# Shaping a minibinder against a Runella recombinase

The target is a recombinase family protein from Runella, and the sequence used here may be one domain of it. Its binding site is mostly helical, with contributions from loops and a strand, and mixes nonpolar side chains with polar and charged ones.

Target sequence: MRIVGFTREISEPFEKSAIQAITDEIVIGGSGDLEKTVESLQAGDSLVIYKLFRLGNHLSIINRNVRLVIDKGIILKSLTEGIDSSTPDGKRQIELITHLALQTTEESVRSLTQGRKAAVEKGVKLGPQKGTLYKFQDIAEQVYQMYLTKQHTMEEIRTHFGIGSRGTVYKIIKLFENPPGDGG

The starting design is a 72-residue minibinder that meets the site with two helices joined by a loop.

Starting sequence: MSKKKKKKKKKKKKVKKLFIKLAKEYAKANLKEAKDGTDPESVKNQAKLYMELLFNEFNWQMKKIDEEDDDD

The predicted pose of the binder on its target:
């Protein structure tokens, strides 16, 4: 039973050592090296990566490579997300990746626009795309972590991160967390 | 506004609408899983994954739309 790590030429601090804690067999390379690695693995073997974005730079490619691994019976482990495809949670996470990839294709975007007039009225105002948008992604995870401390109000969180409305903060938190209690 | 700018603005609007819809749909699904007794840590980890994937894909698609002018 093989356990093979995969990483890119450019990696984050401690990425290689995190994988080395699990396996000494590490492939460093690009998409061609990933493909060859998966071809060399068999059902029951494991592929260990640091994060999902080592499989691709956007969701369609990530999903394609996830499917390649999973459909061959290879166990996928992605360290920062805590994904282990051999577990029920990991299987749900893999299905989520595929669902999002299908829902975000250009064809799906085109189709949804034709059928979604009424949904437009509550559109989220996303600012200038470059700095603001990828700041928003980074901030969203930090908003949730700050919320988890239970030491700050929604207004304090909004102000700290420079978010335009508490509604956006609420949406971020709701996406990360269940309602309190058991629904009662 | 040029014909290219109007087309780009239209595409960005479509992408924004999709991602708002996905965020709303996920919020509903997450609430259902919590009510169904799914482990709270599992639900939290799923939410973190969804948010990371959603926002990264949004940023990527916006960047791709901006880059379309460079090829014309």
């Amino acid at each position: 039973m093989r356990i093979v790590g995969f990483t890119r030429e450019i990696s984050e601090p401690f990425e290689k050592s995190a994988i080395q804690a699990i396996t000494d067999e590490i492939v460093i390379g690009g998409s061609g090296d990933l493909e060859k690695t998966v071809e060399s693995l068999q059902a029951g073997d494991s592929l260990v990566i640091y994060k999902l974005f080592r499989l691709g730079n956007h969701l369609s490619i990530i999903n394609r490579n996830v499917r390649l691994v999973i459909d061959k019976g290879i166990i996928l482990k992605s360290l920062t997300e805590g994904i282990d495809s051999s577990t029920p949670d990991g299987k749900r996470q893999i299905e989520l990746i595929t669902h999002l990839a299908l829902q975000t294709t250009e064809e799906s975007v085109r189709s949804l626009t034709q059928g979604r007039k009424a949904a437009v009225e509550k559109g989220v105002k996303l600012g200038p795309q470059k700095g603001t948008l990828y700041k928003f992604q980074d901030i969203a995870e930090q908003v949730y972590q700050m919320y988890l401390t239970k030491q700050h109000t929604m207004e304090e969180i909004r102000t700290h991160f420079g978010i335009g409305s508490r509604g956006t903060v609420y949406k971020i938190i709701k996406l990360f967390e269940n309602p309190p209690g058991d629904g009662g | 506004m040029s014909k290219k700018k109007k087309k780009k603005k239209k595409k960005k609007k479509k992408v924004k609408k999709l991602f708002i819809k996905l965020a709303k749909e996920y919020a509903k699904a997450n609430l259902k899983e919590a009510k169904d007794g799914t482990d709270p840590e599992s639900v939290k980890n799923q939410a973190k994954l969804y948010m990371e994937l959603l926002f990264n894909e949004f940023n990527w698609q916006m960047k791709k739309i901006d880059e379309e002018d460079d090829d014309d």

Every structure and binding outcome described here comes from computational prediction, and none has been measured. Each round makes one or two substitutions in the working design, meaning the best design so far, and is judged against it.

## Where the two helices meet the target

Round 1. What does N30->Y + Q46->L do to the starting design?

Result: The pair is predicted to boost binding, and both substitutions are carried forward. In binder helix 2, Q46 rests against target R92, whereas leucine also reaches target Q93 and L96. Position 30, in helix 1, has no consistent target contact before or after. The binder shifts, giving up contacts from its K21 to target L112 and from its L49 to target I83. Leucine plausibly suits the nonpolar surface around target L96 better than glutamine, but neither substitution is tested alone.

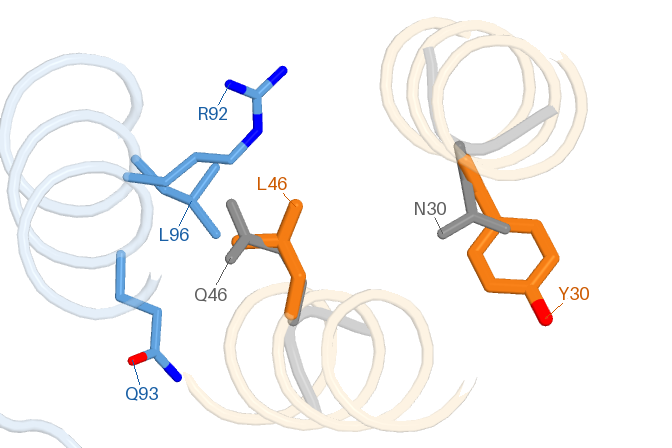
Q46->L and N30->Y with target R92, Q93 and L96, the old binder laid onto the new pose; old side chains are gray, new ones orange and target residues blue. Dashes in these pictures mark polar contacts in a single prediction; the text follows the consensus of the predictions, so the two can differ.

Round 2. How does L18->F, in helix 1, affect the design?

Result: This variant is expected to be a stronger binder and becomes the working design. Leucine only grazes target Q103 and T104, while phenylalanine settles against target L112 and L126, suggesting that the larger ring bridges these leucines well. The pose changes, and binder K11, V15 and K21 gain contacts with target T113, V109 and L126, respectively. In exchange, binder Y50 leaves target L100, and binder Q61 loses its hydrogen bond to the target T104 backbone.

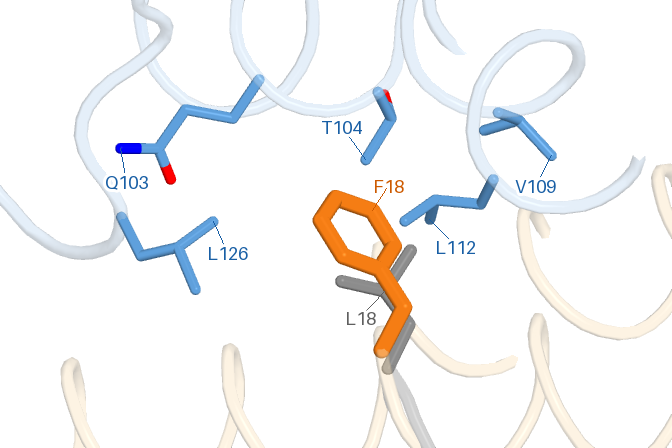
L18->F with target Q103, T104, L112 and L126, the old binder laid onto the new pose.

Round 3. What follows from Y26->E + W60->N, one in each helix?

Result: The pair is inferior by the score and is set aside. In helix 1, Y26 lies against target L96, L100, Q103, G127 and P128 and hydrogen bonds to Q103; glutamate merely brushes L96. In helix 2, asparagine keeps tryptophan's contact with target H58 and adds hydrogen bonds to it and to the target N57 backbone. The shifted pose also pairs binder K64 with target E106 in a salt bridge. These gains may not repay the lost aromatic packing.

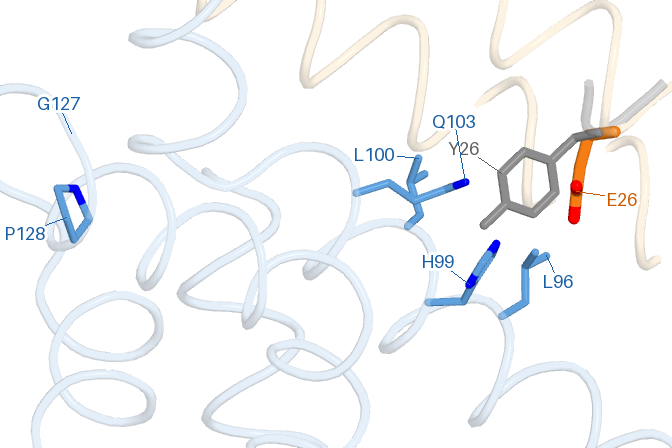
Y26->E with target L96, L100, Q103, G127 and P128.

Round 4. How does helix 2 respond to L49->V + E57->F?

Result: Together they are expected to reduce affinity sharply. In the working design, L49 touches target Q93 and L96, while E57 sits against target L59 and hydrogen bonds to its backbone. The variant cannot be placed reliably, so its contacts are unknown. Valine has a shorter reach than leucine, and a phenylalanine side chain cannot accept that hydrogen bond; either could be responsible.

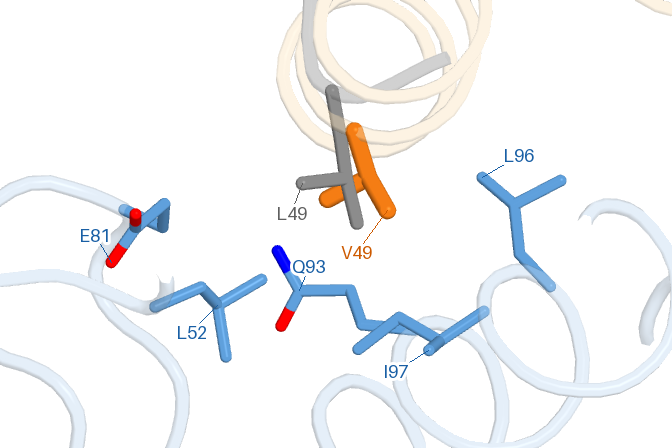
L49->V laid onto the earlier pose, with target L52, E81, Q93, L96 and I97.

Round 5. What happens with L22->I, an exchange of isomers in helix 1?

Result: The substitution is predicted to diminish binding. Leucine fits against target Q103 and L126, but isoleucine only skims target L100, Q103 and T104. Binder K21, Y26 and Y30 also lose their respective contacts with target L126, G127 and L133. Both side chains are nonpolar, so shape is the likely cause: isoleucine branches closer to the backbone.

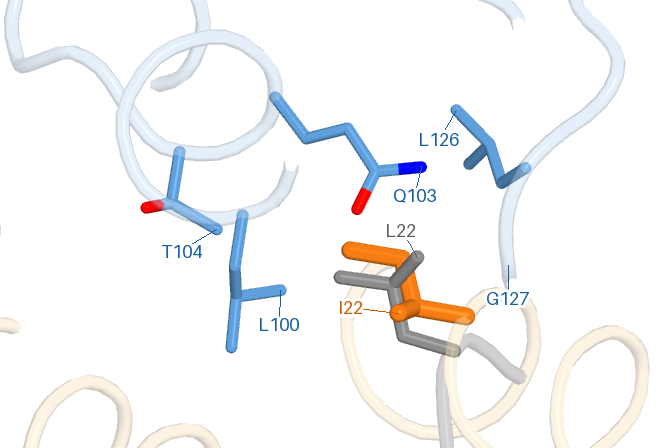
L22->I with target L100, Q103, T104 and L126.

Round 6. Where does L46->W + E57->D leave the design?

Result: The variant is far inferior by the score. Tryptophan keeps leucine's contacts with target R92 and Q93 and adds P128. Aspartate still touches target L59 but trades the hydrogen bond to its backbone for one to target T104. The binder moves, and helix 1 loses contacts with target V109 and L126. The bulkier ring, the shorter acid or both may force this rearrangement.

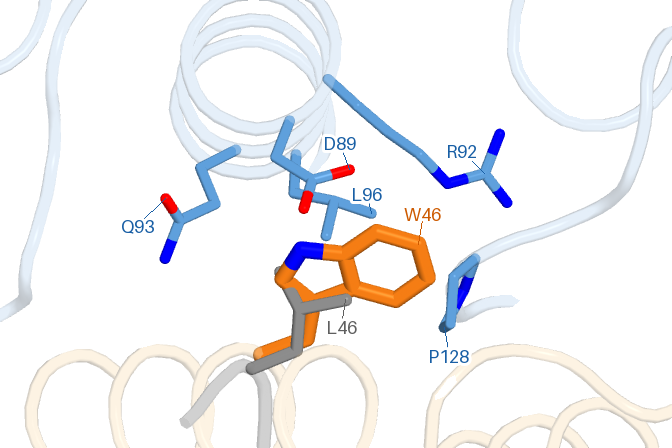
L46->W with target R92, Q93, L96 and P128.

## The binder's loop and second helix

Round 7. Does D39->S, in the loop, make a difference?

Result: A weaker binder is expected. Neither aspartate nor serine holds a lasting contact with the target, yet the pose shifts, separating binder V15 from target V109 and binder F18 and K21 from target L126. Contacts at position 39 do not explain this. Aspartate may help set the shape of the loop, and with it the placement of the helices.

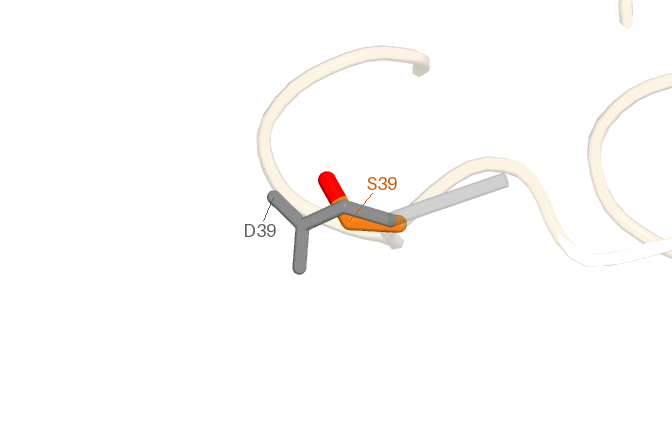
D39->S, the old binder laid onto the new pose, with no target residue near enough to draw.

Round 8. What is the effect of L46->H?

Result: Histidine is expected to reduce affinity. Like leucine, it contacts target R92 and Q93, and it adds a hydrogen bond to target D89. Elsewhere, binder Y50 regains target L100, but binder V15 loses target V109, and binder Y26 loses target G127 and its hydrogen bond to Q103. A new hydrogen bond may bring little benefit when both partners must give up water to form it.

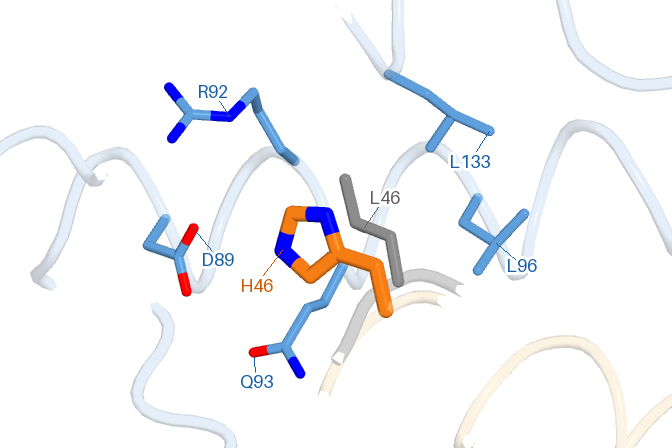
L46->H with target D89, R92, Q93 and L96.

Round 9. How does Y50->E fare, one turn further along helix 2?

Result: It is predicted to diminish binding greatly. Tyrosine leans on target L96, and with glutamate no dependable arrangement of the complex emerges. A reasonable inference is that a charged group is a poor replacement for an aromatic ring beside this leucine.

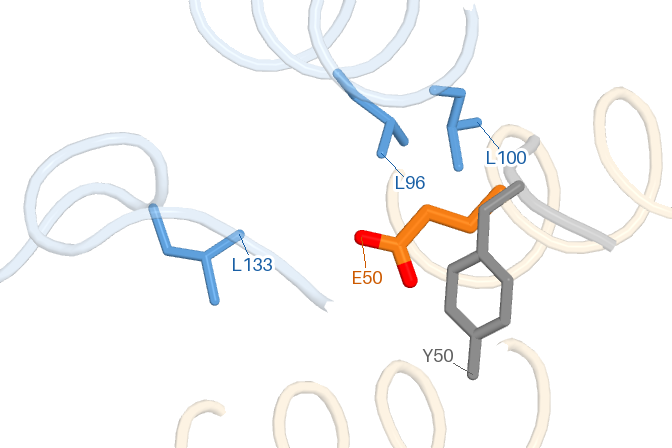
Y50->E laid onto the earlier pose, with target L96, L100 and L133.

Round 10. What about Q61->D, late in helix 2?

Result: The variant is expected to be a much weaker binder. Glutamine lies against target V109, while the aspartate variant's placement is too uncertain for contacts to be read. Aspartate is shorter, less favorable in helices and possibly repelled by nearby target E106, any of which might contribute.

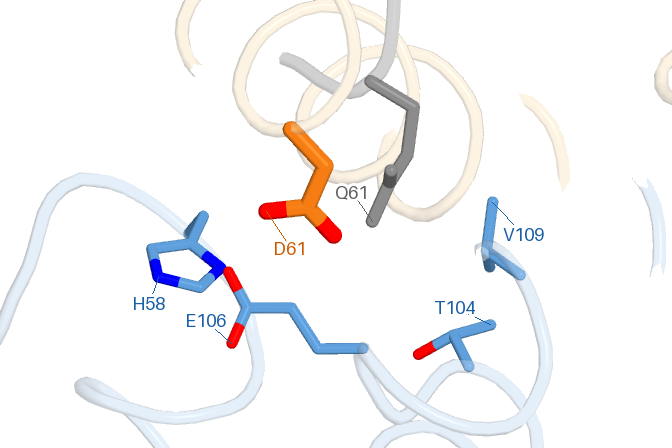
Q61->D laid onto the earlier pose, with target H58, T104, E106 and V109.

## The aromatic residues of the first helix

Round 11. What does Y26->M do?

Result: Methionine is inferior by the score. Tyrosine's broad contact with target L96, L100, Q103, G127 and P128 gives way to a glancing touch on H99. In the altered pose binder Y50 reaches target L100, but helix 1 loses contacts with target V109 and L126. Nonpolar character alone seems insufficient here; the flat ring, its hydroxyl or both probably matter.

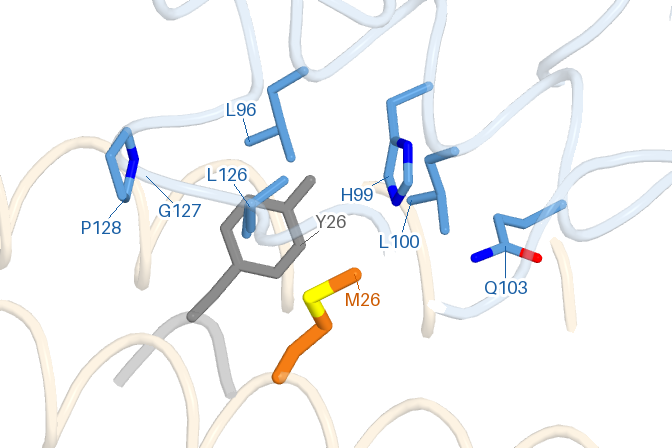
Y26->M with target L96, H99, L100, Q103, G127 and P128.

Round 12. How does F19->H + E33->R compare with the working design?

Result: The pair is expected to reduce affinity substantially. Beforehand, binder F19 contacts target T104 and binder E33 contacts target L133; afterward, there is no trustworthy pose to inspect. Histidine makes position 19 more polar, and arginine brings a positive charge near target R92. Both are plausible liabilities, but their effects cannot be separated.

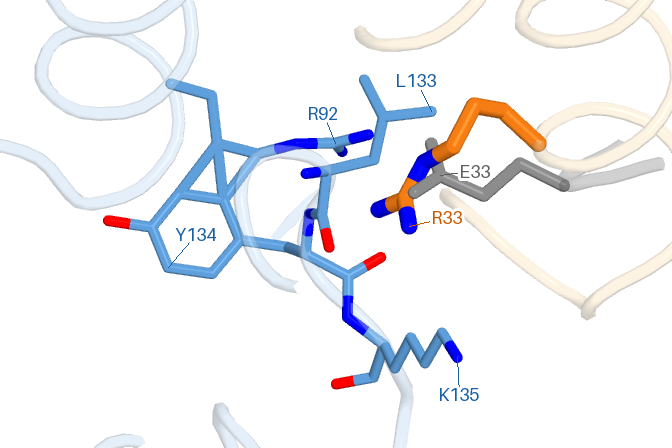
E33->R laid onto the earlier pose, with target R92, L133, Y134 and K135.

Round 13. What comes of F18->M?

Result: This substitution is predicted to diminish binding. Where phenylalanine spans target L112 and L126, methionine lies against target T104 and E107. The binder repositions, and although its Y50 gains target L100, its K11, V15 and K21 lose the contacts acquired in round 2. With leucine and methionine both trailing phenylalanine, a broad, rigid ring appears to suit this position.

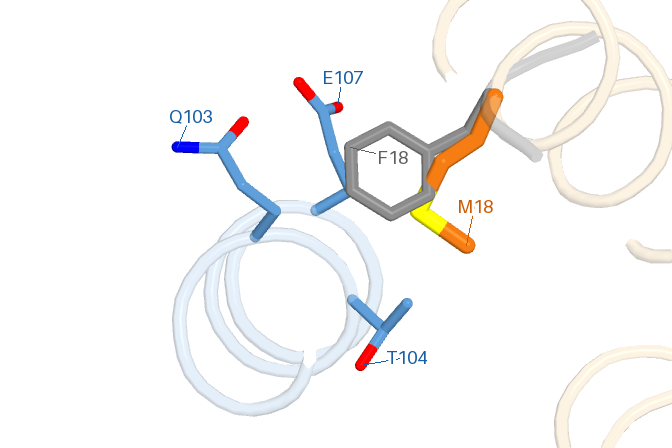
F18->M with target Q103, T104 and E107, the old binder laid onto the new pose.

## Around target F53, R92 and L96

Round 14. How does N56->D, in helix 2, change the prediction?

Result: The aspartate variant is expected to be a weaker binder. Both side chains touch target F53, but only asparagine hydrogen bonds to the target N57 backbone. Its amide can donate a hydrogen bond, which charged aspartate cannot, and this may explain the difference. The pose also shifts, costing binder Y26 its hydrogen bond to target Q103 and binder Y30 its contact with target L133.

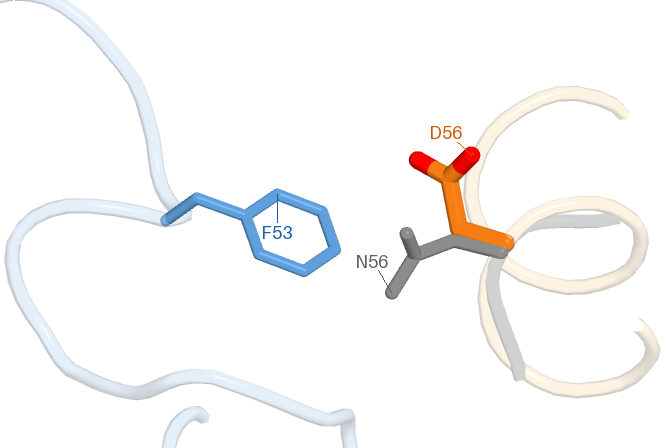
N56->D with target F53, the old binder laid onto the new pose.

Round 15. What happens when T38->S removes a methyl group from the binder's loop?

Result: By the score, the variant is inferior. Threonine makes only faint contact with target R92 and Y134, and serine has no regular partner. As the binder shifts, its L46 and Y50 gain target L96 and L100, while helix 1 loses the same contacts as in round 7. The local change explains little, so an indirect effect through loop shape is possible.

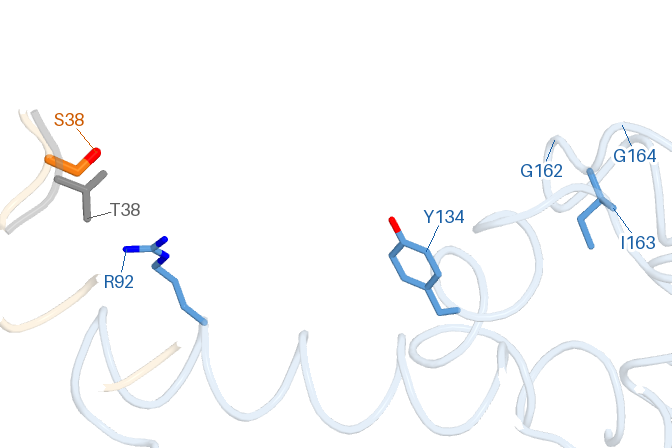
T38->S with target R92, Y134, G162, I163 and G164.

Round 16. What is the outcome of L49->S?

Result: Serine is predicted to diminish binding markedly. Leucine's contacts with target Q93 and L96 are replaced by one with target E81. Binder F18 and K21 also part from target L126, and binder Y26 loses its hydrogen bond to target Q103. Small, polar serine probably leaves nonpolar surface uncovered. A need for leucine's reach would also fit round 4, although valine is not tested alone there.

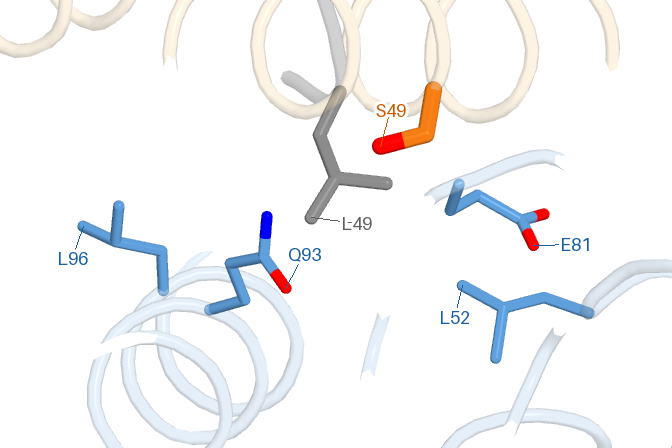
L49->S with target L52, E81, Q93 and L96.

Round 17. How does the design fare with E52->L in helix 2?

Result: Leucine is expected to enhance affinity, and it joins the working design. Glutamate rests on target F53 but holds its negative charge close to that of target E81. Leucine keeps the F53 contact without the charge, so relief of repulsion is a likely explanation. The predicted gain comes despite losing the hydrogen bond from binder Y26 to target Q103 and the contact from binder Y30 to target L133.

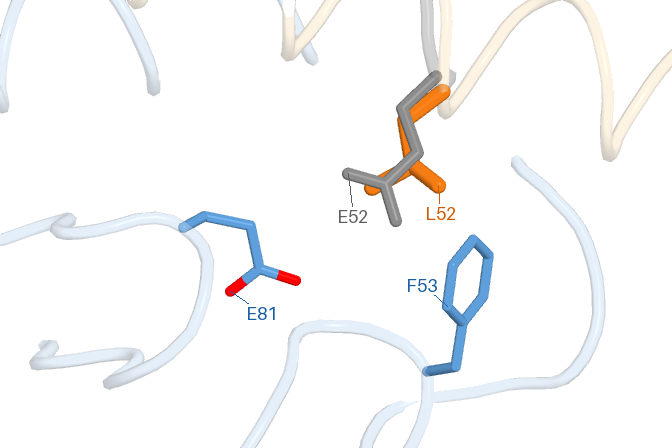
E52->L with target F53 and E81.

Round 18. What does K14->I + Y26->H do in helix 1?

Result: The pair is inferior by the score and is not kept. Isoleucine sits against target L112 and T113, which lysine hardly reaches, and binder L49 gains target I83. Histidine retains target G127 and P128 and hydrogen bonds to Q103, but lacks tyrosine's packing with target L96 and L100 and its current hydrogen bond to H99. Every replacement of Y26 gives up packing on those leucines, suggesting a shared cause, though K14->I may also contribute.

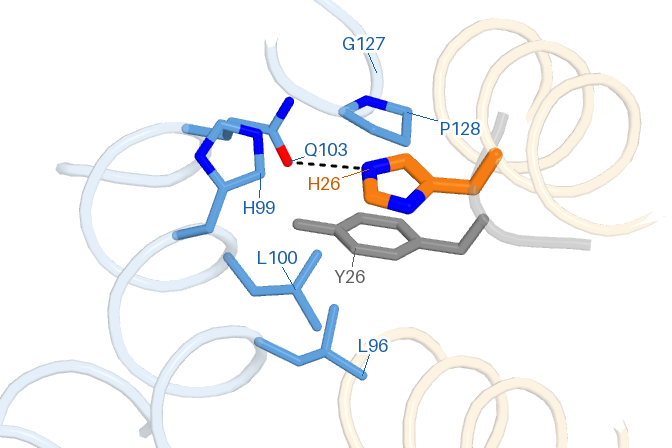
Y26->H with target L96, H99, L100, Q103, G127 and P128.

## The whole interface

The best design overall carries L18->F + N30->Y + Q46->L + E52->L, from rounds 1, 2 and 17. It is far superior to the starting design by the score, and its interface is predicted with confidence.

Final sequence: MSKKKKKKKKKKKKVKKFFIKLAKEYAKAYLKEAKDGTDPESVKNLAKLYMLLLFNEFNWQMKKIDEEDDDD

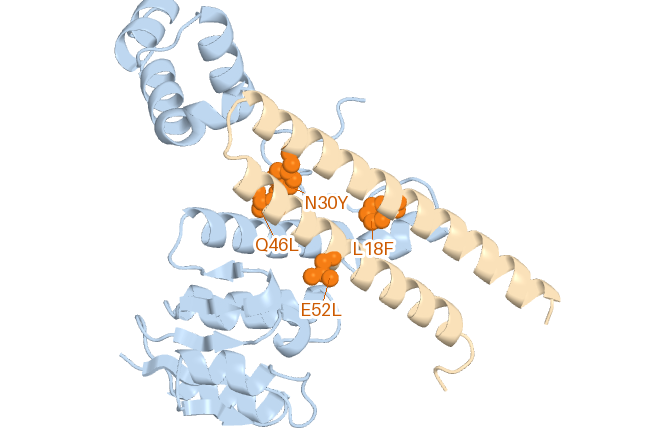
The final complex, with the target pale blue, the binder pale orange and side chains that differ from the start as orange spheres.

On binder helix 1, the predictions favor phenylalanine at 18 against target L112, leucine at 22 against target Q103, and tyrosine at 26 spanning target L96, L100, G127 and P128. On helix 2, they favor leucines at 46 and 49 and tyrosine at 50 around target L96, with an uncharged, nonpolar residue at 52 beside target F53 and E81. Binder L53 and L54 extend this nonpolar face, though neither is varied.

Among polar positions, the predictions support asparagine at 56, bonded to the target N57 backbone, and glutamine at 61, beside target V109. Glutamate at 57, bonded to the target L59 backbone, also looks worth keeping, although it is changed only alongside other positions. Modelled salt bridges link binder E33 to target R92 and binder K64 to target E106.

The predictions disfavor acids at binder positions 50, 52, 56 and 61, smaller side chains at 18, 26 and 49, and serine at loop positions 38 and 39. Overall, they favor well-fitted nonpolar and aromatic packing over extra hydrogen bonds gained at its expense.